Side-chain replacements in a minibinder against ribosomal subunit interface protein

The only cysteine in the target, ribosomal subunit interface protein, lay on a strand between an arginine and a leucine. The site around it spanned neighbouring strands, loops and one side of a helix, and the binder was a 70-residue helical miniprotein. All structures and binding effects here were model predictions, so experiments might show something different.

Target sequence: MQIQVNTDKNIPGKEGLARQIEGILSKNLGRFSAQLTRVEVHLSDENGAKSGRKDKRCLLEARLAGREPAAVTGEAGTIEQAVAGASQKMVSLLDSELGKLSKRNI

Starting binder: QYFRPDEDNPESTFRYALRQLRRAARRLARNPDDAEIREAFRYALTRARAYAKFFGFSDDDVFRIWLAVP

Here is the predicted structure of the unmutated complex.
């Protein structure tokens, strides 16, 4: 499973931030690692100037081998929370997809 | 080929996701009772909605961009 972290121009790419995000994704998606070929993370900060506290957005894209990419979003007040929320949505989606694959082969 | 968001060209990126959704909708119309085709449509819809939300497109933006999809 390859993990790629992409940041918006408004979110400076930090090696420490990328490692944190890779840790979150490895923890939450690791049990799908045999079925996932690639995971991409895209981060943006839509309303940094406003006092809205859920401005951080995460687009999480994952591909199961031989299928179209799945994509979900998370929004939160921190990048870490946005990534964690998106990863939980992805877990739910992948559980559904793997359930179908298991039924087809078993 | 993998589809990737491009923040420098968000309408083009989103249009590609909508093209996949339109293809899935056409397949569903031809095979409305096929469980695999129904799921592919739901998957394409979920993906297109995620991209629209990530780029912050309004409903009017989504409709306008949808009309431009071949």
């Amino acid at each position: 499973m390859q993990i790629q972290v992409n940041t918006d121009k408004n979110i400076p790419g930090k090696e420490g931030l990328a490692r944190q995000i890779e840790g979150i994704l490895s923890k939450n998606l690791g049990r799908f690692s045999a079925q996932l070929t690639r995971v991409e993370v895209h981060l943006s900060d839509e309303n940094g100037a406003k006092s809205g506290r859920k401005d951080k957005r995460c687009l999480l894209e994952a591909r199961l081998a031989g299928r179209e990419p799945a994509a979900v979003t998370g929004e939160a007040g921190t990048i870490e929370q946005a990534v964690a929320g998106a990863s939980q949505k992805m877990v739910s989606l992948l559980d559904s997809e793997l359930g179908k694959l298991s039924k087809r082969n078993i | 080929q993998y589809f990737r968001p491009d923040e420098d060209n968000p309408e083009s990126t989103f249009r590609y996701a909508l093209r996949q959704l339109r293809r899935a909708a056409r397949r569903l119309a031809r095979n409305p009772d096929d469980a695999e085709i129904r799921e592919a449509f739901r998957y394409a819809l979920t993906r297109a909605r995620a991209y629209a939300k990530f780029f912050g497109f309004s409903d009017d933006d989504v409709f306008r961009i949808w009309l431009a999809v071949p």

Binder helix 2 made most of the starting contacts, with Y43 against target E68, A70 and E97, Y51 against target L59 and E61, and F54 on the strands around target C58. Each trial made replacements in the best binder so far, called the parent, and was compared with it.

Trial 1 combined Q1→Y, A50→Y and K53→Q, and was predicted to destabilize the complex. The variant could not be placed reliably on the target. In the parent, binder A50 sat against target A71 and V72, so a tyrosine may have been too bulky there, although it was not tested alone.

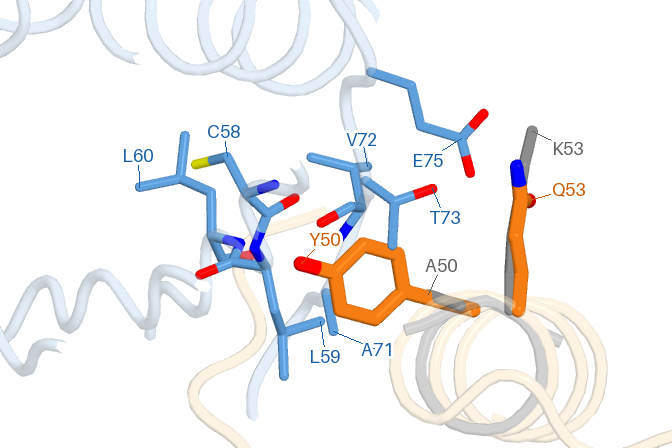
A50→Y and K53→Q overlaid on the parent's pose near target A71, V72 and T73, with old side chains gray, new ones orange and target residues blue. Each close-up shows one of several predicted models, with close polar atoms joined by dashes; only those that persist from model to model count as bonds in the text.

In trial 2, E39→I, K53→G and F55→V were predicted to destabilize the complex. They removed two like-charge pairings, binder E39 near target E97 and binder K53 near target K89, yet no dependable binding geometry emerged. Glycine and beta-branched residues may have weakened helix 2.

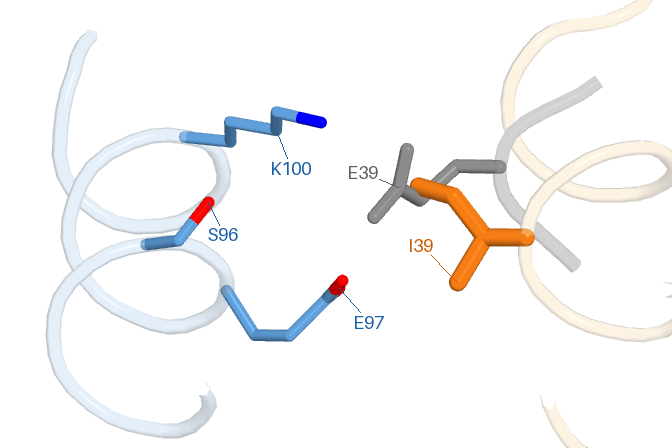
E39→I beside target S96, E97 and K100.

Trial 3 made F55→M alone, and the prediction was a less stable complex. Binder F55 had only grazed target R57, and the variant's placement was uncertain, so contacts did not explain the loss. The ring may have supported the binder's own fold.

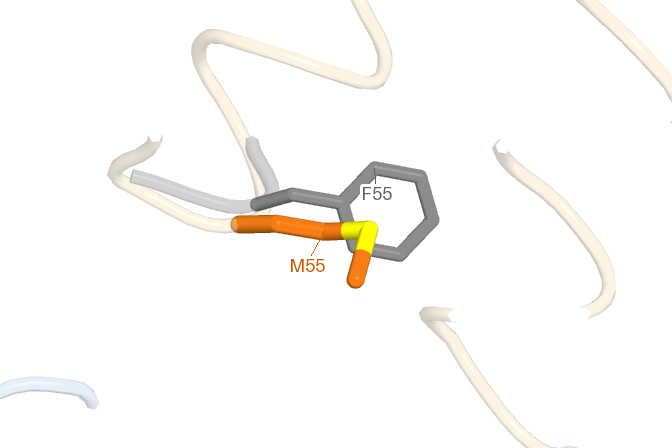
F55→M, with no target residue close enough to draw.

Trial 4 introduced E7→L, Q20→R and E39→R, which were predicted to stabilize the complex. Binder L7, in the N-terminal loop, still touched target D8 but no longer opposed its charge. On helix 1, R20 formed a salt bridge with target E68, where glutamine had made no lasting contact. Binder R39 removed the acid near target E97, though it lay against the similarly charged target R67. Better charge matching overall was a plausible cause, and all three were carried forward.

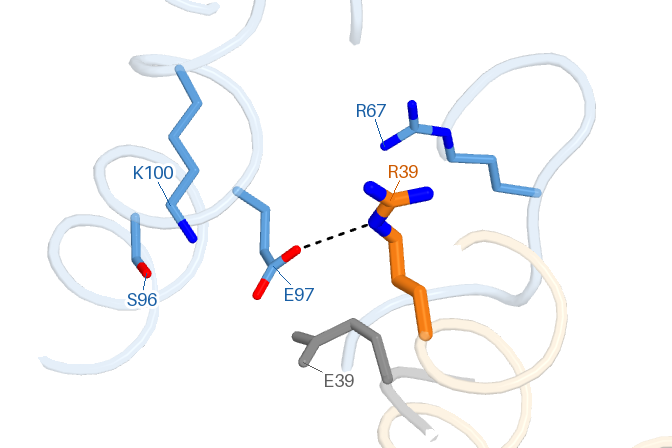
E39→R near target R67, E97 and K100.

With I37→A, K53→D and W66→L, trial 5 left predicted stability about the same. Binder D53 kept the backbone hydrogen bond to target R57 and added a hydrogen bond to target T73, but exchanged a like charge near target K89 for one near E75. The other two positions stayed off the interface, and the parent was retained.

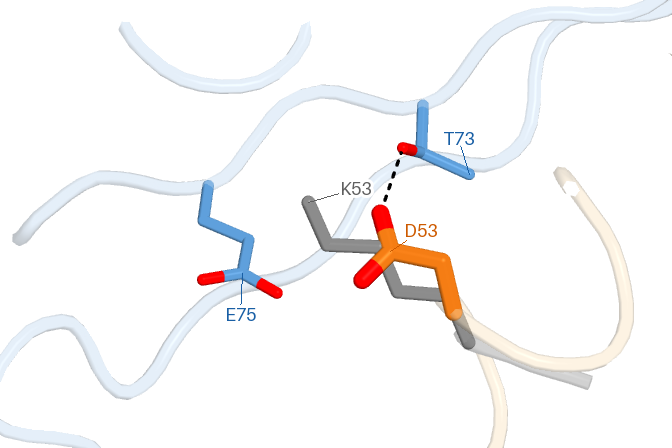
K53→D beside target T73 and E75.

Trial 6 tried R4→K, Y43→A and K53→D, with little predicted effect on the complex. Binder position 4 lost its salt bridge to target E40, and A43 gave up the tyrosine's packing against target E68, L93 and E97. Either those contacts were worth little, or their loss was offset as D53 removed the repulsion with target K89 and binder L7 reached target H42.

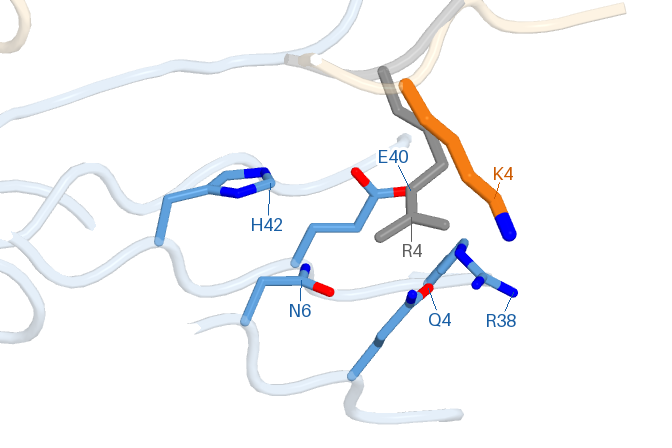
R4→K near target Q4, R38 and E40.

In trial 7, R39→F, Y43→F and R47→D were predicted to destabilize the complex greatly. No trustworthy pose was found. Binder R47 had formed salt bridges with target E61 and E68, so an aspartate facing those acids was the likeliest culprit among the three.

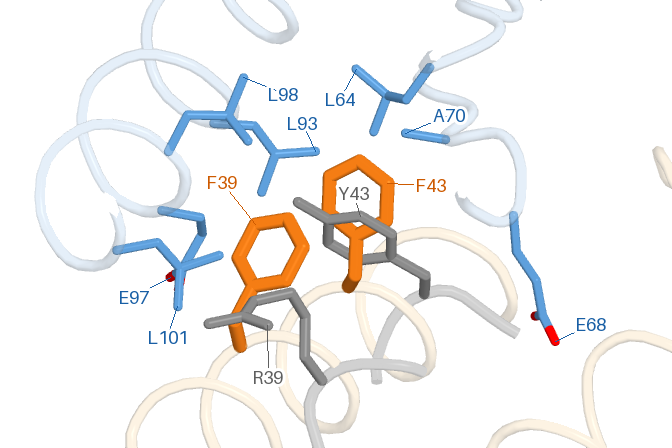
Y43→F and R39→F among target L64, E68, L93, E97 and L101.

Trial 8, with R47→Q, K53→T and F54→S, gave a large predicted destabilization. Glutamine lacked the charge behind binder R47's salt bridges. Serine could hardly cover the surface that binder F54 had occupied across target H42, L43, S44, R57, C58 and L59. Either loss could explain why the variant had no well-defined placement.

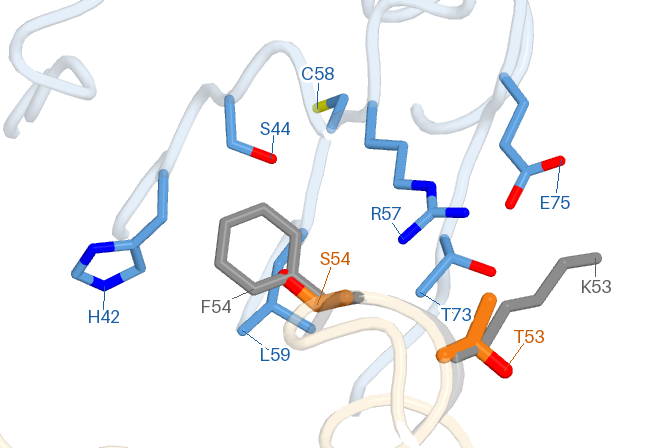
F54→S and K53→T overlaid on the parent's pose near target H42, C58, L59 and T73.

Trial 9 made the single replacement Y43→F, which was predicted to stabilize the complex. The ring kept its contacts with target E68, L93 and E97 and added L64 and A70. Binder R39 also moved from target R67 to E97, hydrogen bonding to its backbone. Dropping the hydroxyl probably suited this partly nonpolar patch between loop and helix. F43 entered the parent, and the result pointed to the other two replacements as the trouble in trial 7.

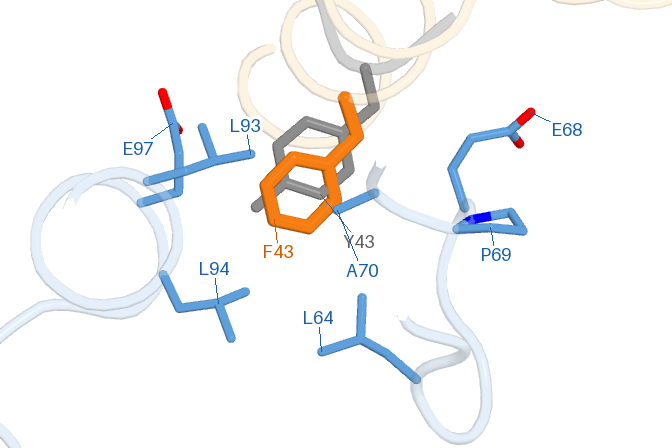
Y43→F among target L64, E68, A70, L93 and E97.

Trial 10 brought together R42→K, Y51→T and F54→L, and was predicted to destabilize the complex severely. In the parent, binder R42 paired with target E97, while Y51 lay on target L59 and hydrogen bonded to E61. The new contacts could not be established. Threonine was probably too short to do the tyrosine's job, and leucine lacked the broad, flat face of F54.

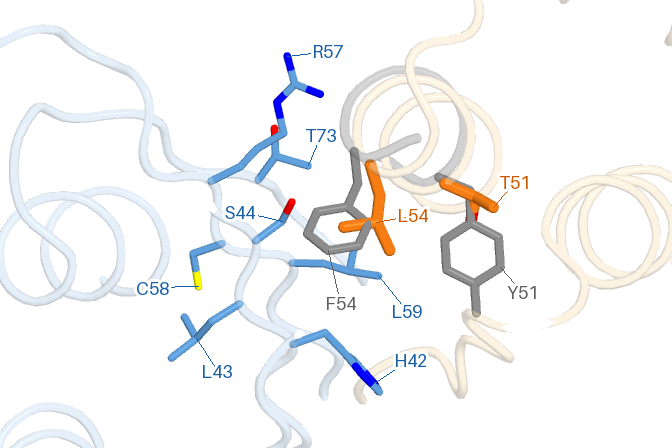
F54→L and Y51→T overlaid on the parent's pose near target H42, R57, C58 and L59.

For F43→I, A50→V and F54→Y in trial 11, the prediction was a much less stable complex. Binder I43 lost target L64 and L93, while V50 kept the alanine's partners. Binder Y54 gained hydrogen bonds to target S44 and the H42 backbone but no longer rested on C58. The new bonds may not have repaid the cost of taking a hydroxyl out of water, and two beta-branched residues may have strained helix 2.

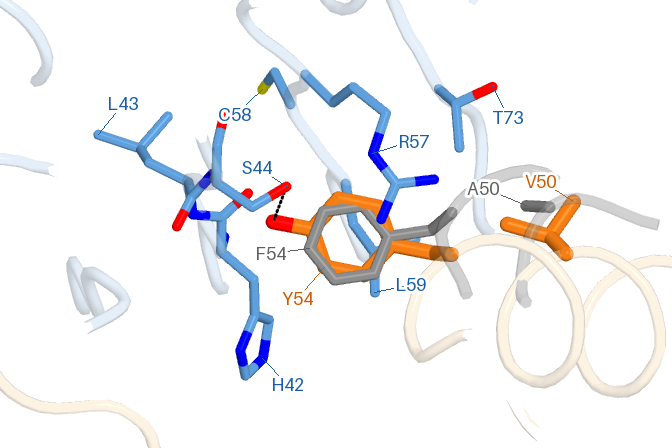
F54→Y and A50→V with target H42, S44, C58, L59 and T73.

Trial 12 made R4→G, L7→F and K53→E, and predicted stability was essentially unchanged. Glycine gave up the arginine's links to target Q4 and E40, along with its repulsion from target R38. Binder F7 touched target L59 as well as H42, and binder E53 hydrogen bonded to target T73. Gains and losses may have cancelled.

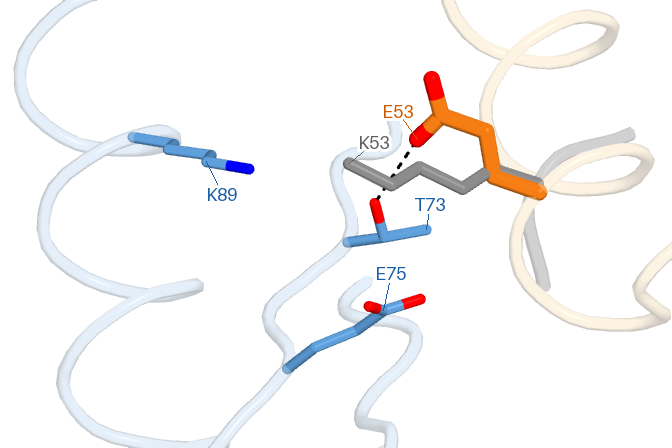
K53→E near target T73, E75 and K89.

In trial 13, R47→I, F54→E and G56→L were predicted to destabilize the complex sharply. The variant had no reliable docked arrangement. Isoleucine could not keep the salt bridge to target E61, and glutamate put a charge where a ring had covered target C58 and L59. Losing the loop glycine may also have hindered the turn after helix 2.

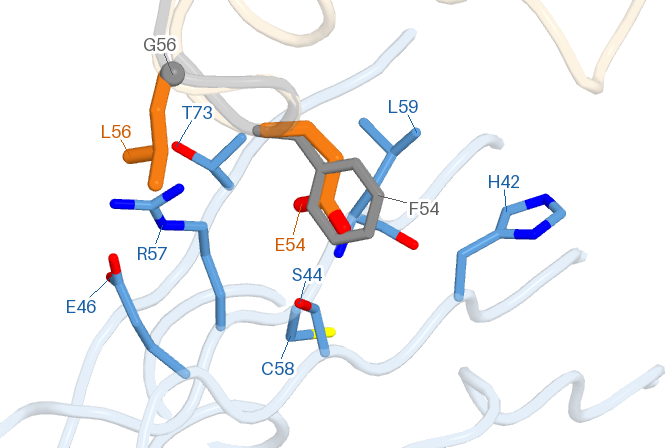
F54→E and G56→L overlaid on the parent's pose near target H42, R57, C58 and L59.

Trial 14 combined Y2→D, R4→P and F43→L, and came out about level with the parent in predicted stability. Binder position 2 lost its packing against target R63, and position 4 lost its bonds to target Q4 and E40. Binder L43 kept only target E68 and A70, while binder R39 picked up target L101. The contacts did not readily explain why so much loss was tolerated.

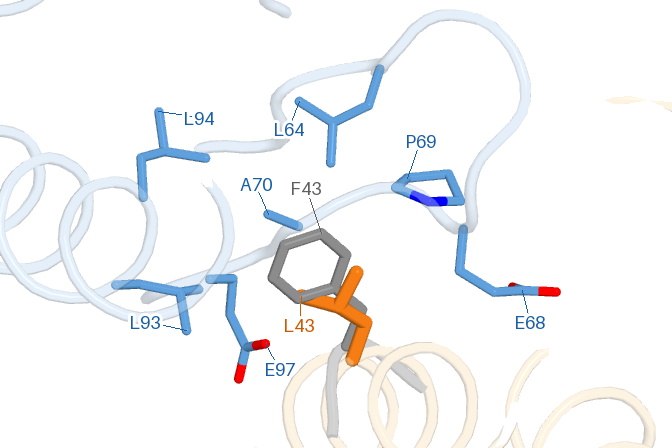
F43→L among target L64, E68, A70 and L93.

Trial 15 tried P5→L, T13→S and F43→L, a set predicted to stabilize the complex. Binder P5 had only skimmed the target in the parent, whereas L5 settled against target H42, and nearby binder L7 gained target T7 and D8. Binder L43 touched target E68, A70 and E97 but lost L64 and L93, and S13 made no lasting contact. Improved loop packing was a reasonable explanation, though no variant isolated it. All three were kept.

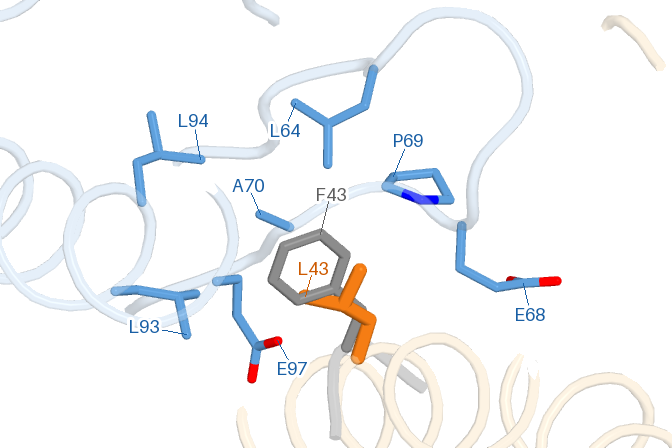
F43→L with target E68, A70, L93 and E97.

In trial 16, R4→G, F14→L and D60→A were predicted to stabilize the complex. Binder position 4 lost a hydrogen bond to target N6, and positions 14 and 60, on helices 1 and 3, had no steady target partner before or after. Binder K53 regained its backbone hydrogen bond to target R57, while binder L7 left target D8. The contacts offered no clear cause, so the effect may have been indirect. This variant became the parent.

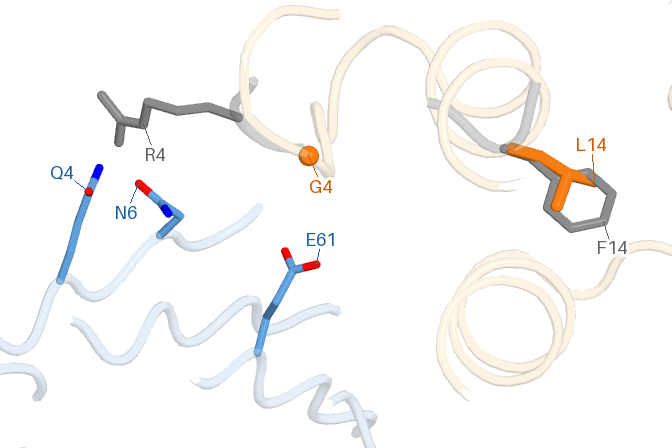
R4→G and F14→L with target Q4, N6 and E61.

Trial 17 introduced T46→G, K53→D and W66→Y, with no appreciable predicted change in stability. Binder T46 had made only glancing contact with target A71 and L93, and position 66 remained away from the target. Binder D53 preserved the bond to target R57, as expected for an interaction made through the backbone.

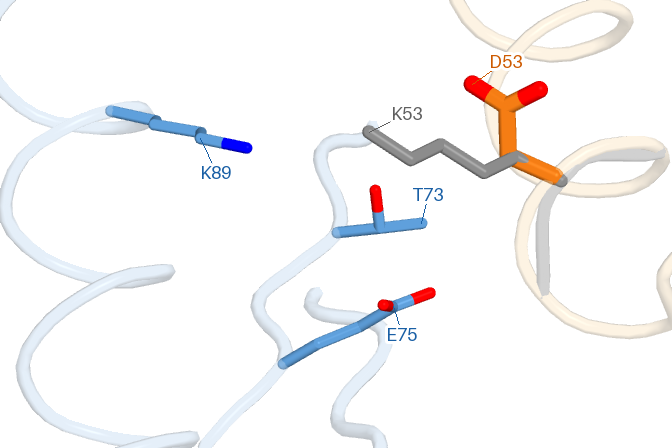
K53→D near target T73, E75 and K89.

Trial 18 made E36→D, Y51→K and K53→Q, and was predicted to destabilize the complex. The shorter binder D36 lost the salt bridge to target R67. Binder K51 hardly reached target E61 despite its opposite charge, giving up the tyrosine's hydrogen bond and its packing against target L59. Binder R47 also lost its salt bridge to E61. New hydrogen bonds to target T73 and the backbones of P69 and A71 apparently did not compensate.

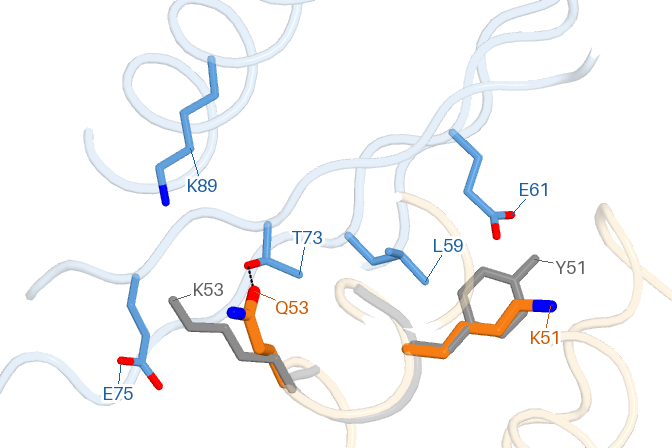
K53→Q and Y51→K near target L59, E61 and T73.

With Y16→F, D34→S and K53→D, trial 19 was predicted to leave the complex about as stable as before. Binder positions 16 and 34 made no consistent target contact. D53 only brushed target R57 and T73, and binder E36 lost its salt bridge to target R67. That this loss was tolerated suggested that Y51→K had mattered more than E36→D in trial 18.

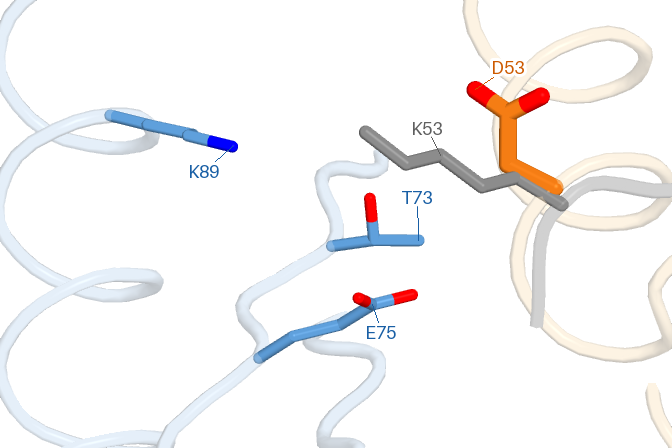
K53→D beside target T73, E75 and K89.

The best design was the one from trial 16, predicted to form a far more stable complex than the starting binder. It carried R4→G, P5→L, E7→L, T13→S, F14→L, Q20→R, E39→R, Y43→L (by way of phenylalanine) and D60→A.

Final binder: QYFGLDLDNPESSLRYALRRLRRAARRLARNPDDAEIRRAFRLALTRARAYAKFFGFSDADVFRIWLAVP

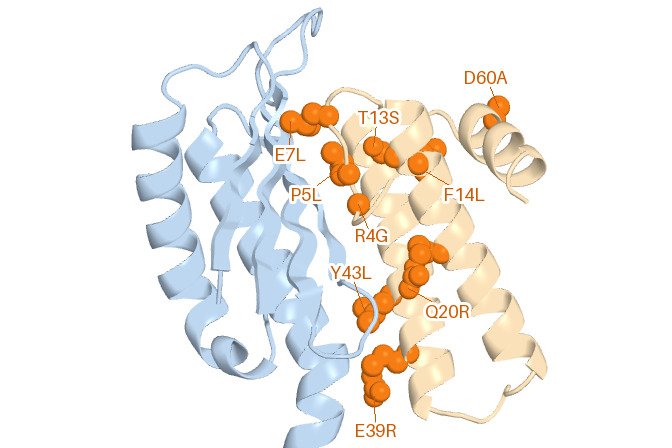
The whole final complex, with the target pale blue, the binder pale orange and side chains that differ from the start as orange spheres.

Against this target, the predictions favored an interface carried by binder helix 2. Its core was phenylalanine at 54 over target H42, S44 and R57 to L59, tyrosine at 51 against target L59 and E61, arginine at 47 paired with target E61, and a small alanine at 50 against target A71 and V72. Every variant that altered one of these fared worse, although each also carried other replacements. Phenylalanine at 55 was preferred to methionine despite making little contact.

Around that core, the predictions favored a nonpolar phenylalanine or leucine at binder position 43, leucines at 5 and 7 against target H42 and the first strand, and arginines at 20, 39 and 42 toward target E68 and E97. Binder positions 4 and 53 accepted quite different side chains. The changes to avoid, mostly inferred from combined replacements, were acids facing target D8, E61, E68 or E97, extra bulk at binder position 50, loss of the ring at 51, and a smaller or more polar side chain at 54, even one offering new hydrogen bonds.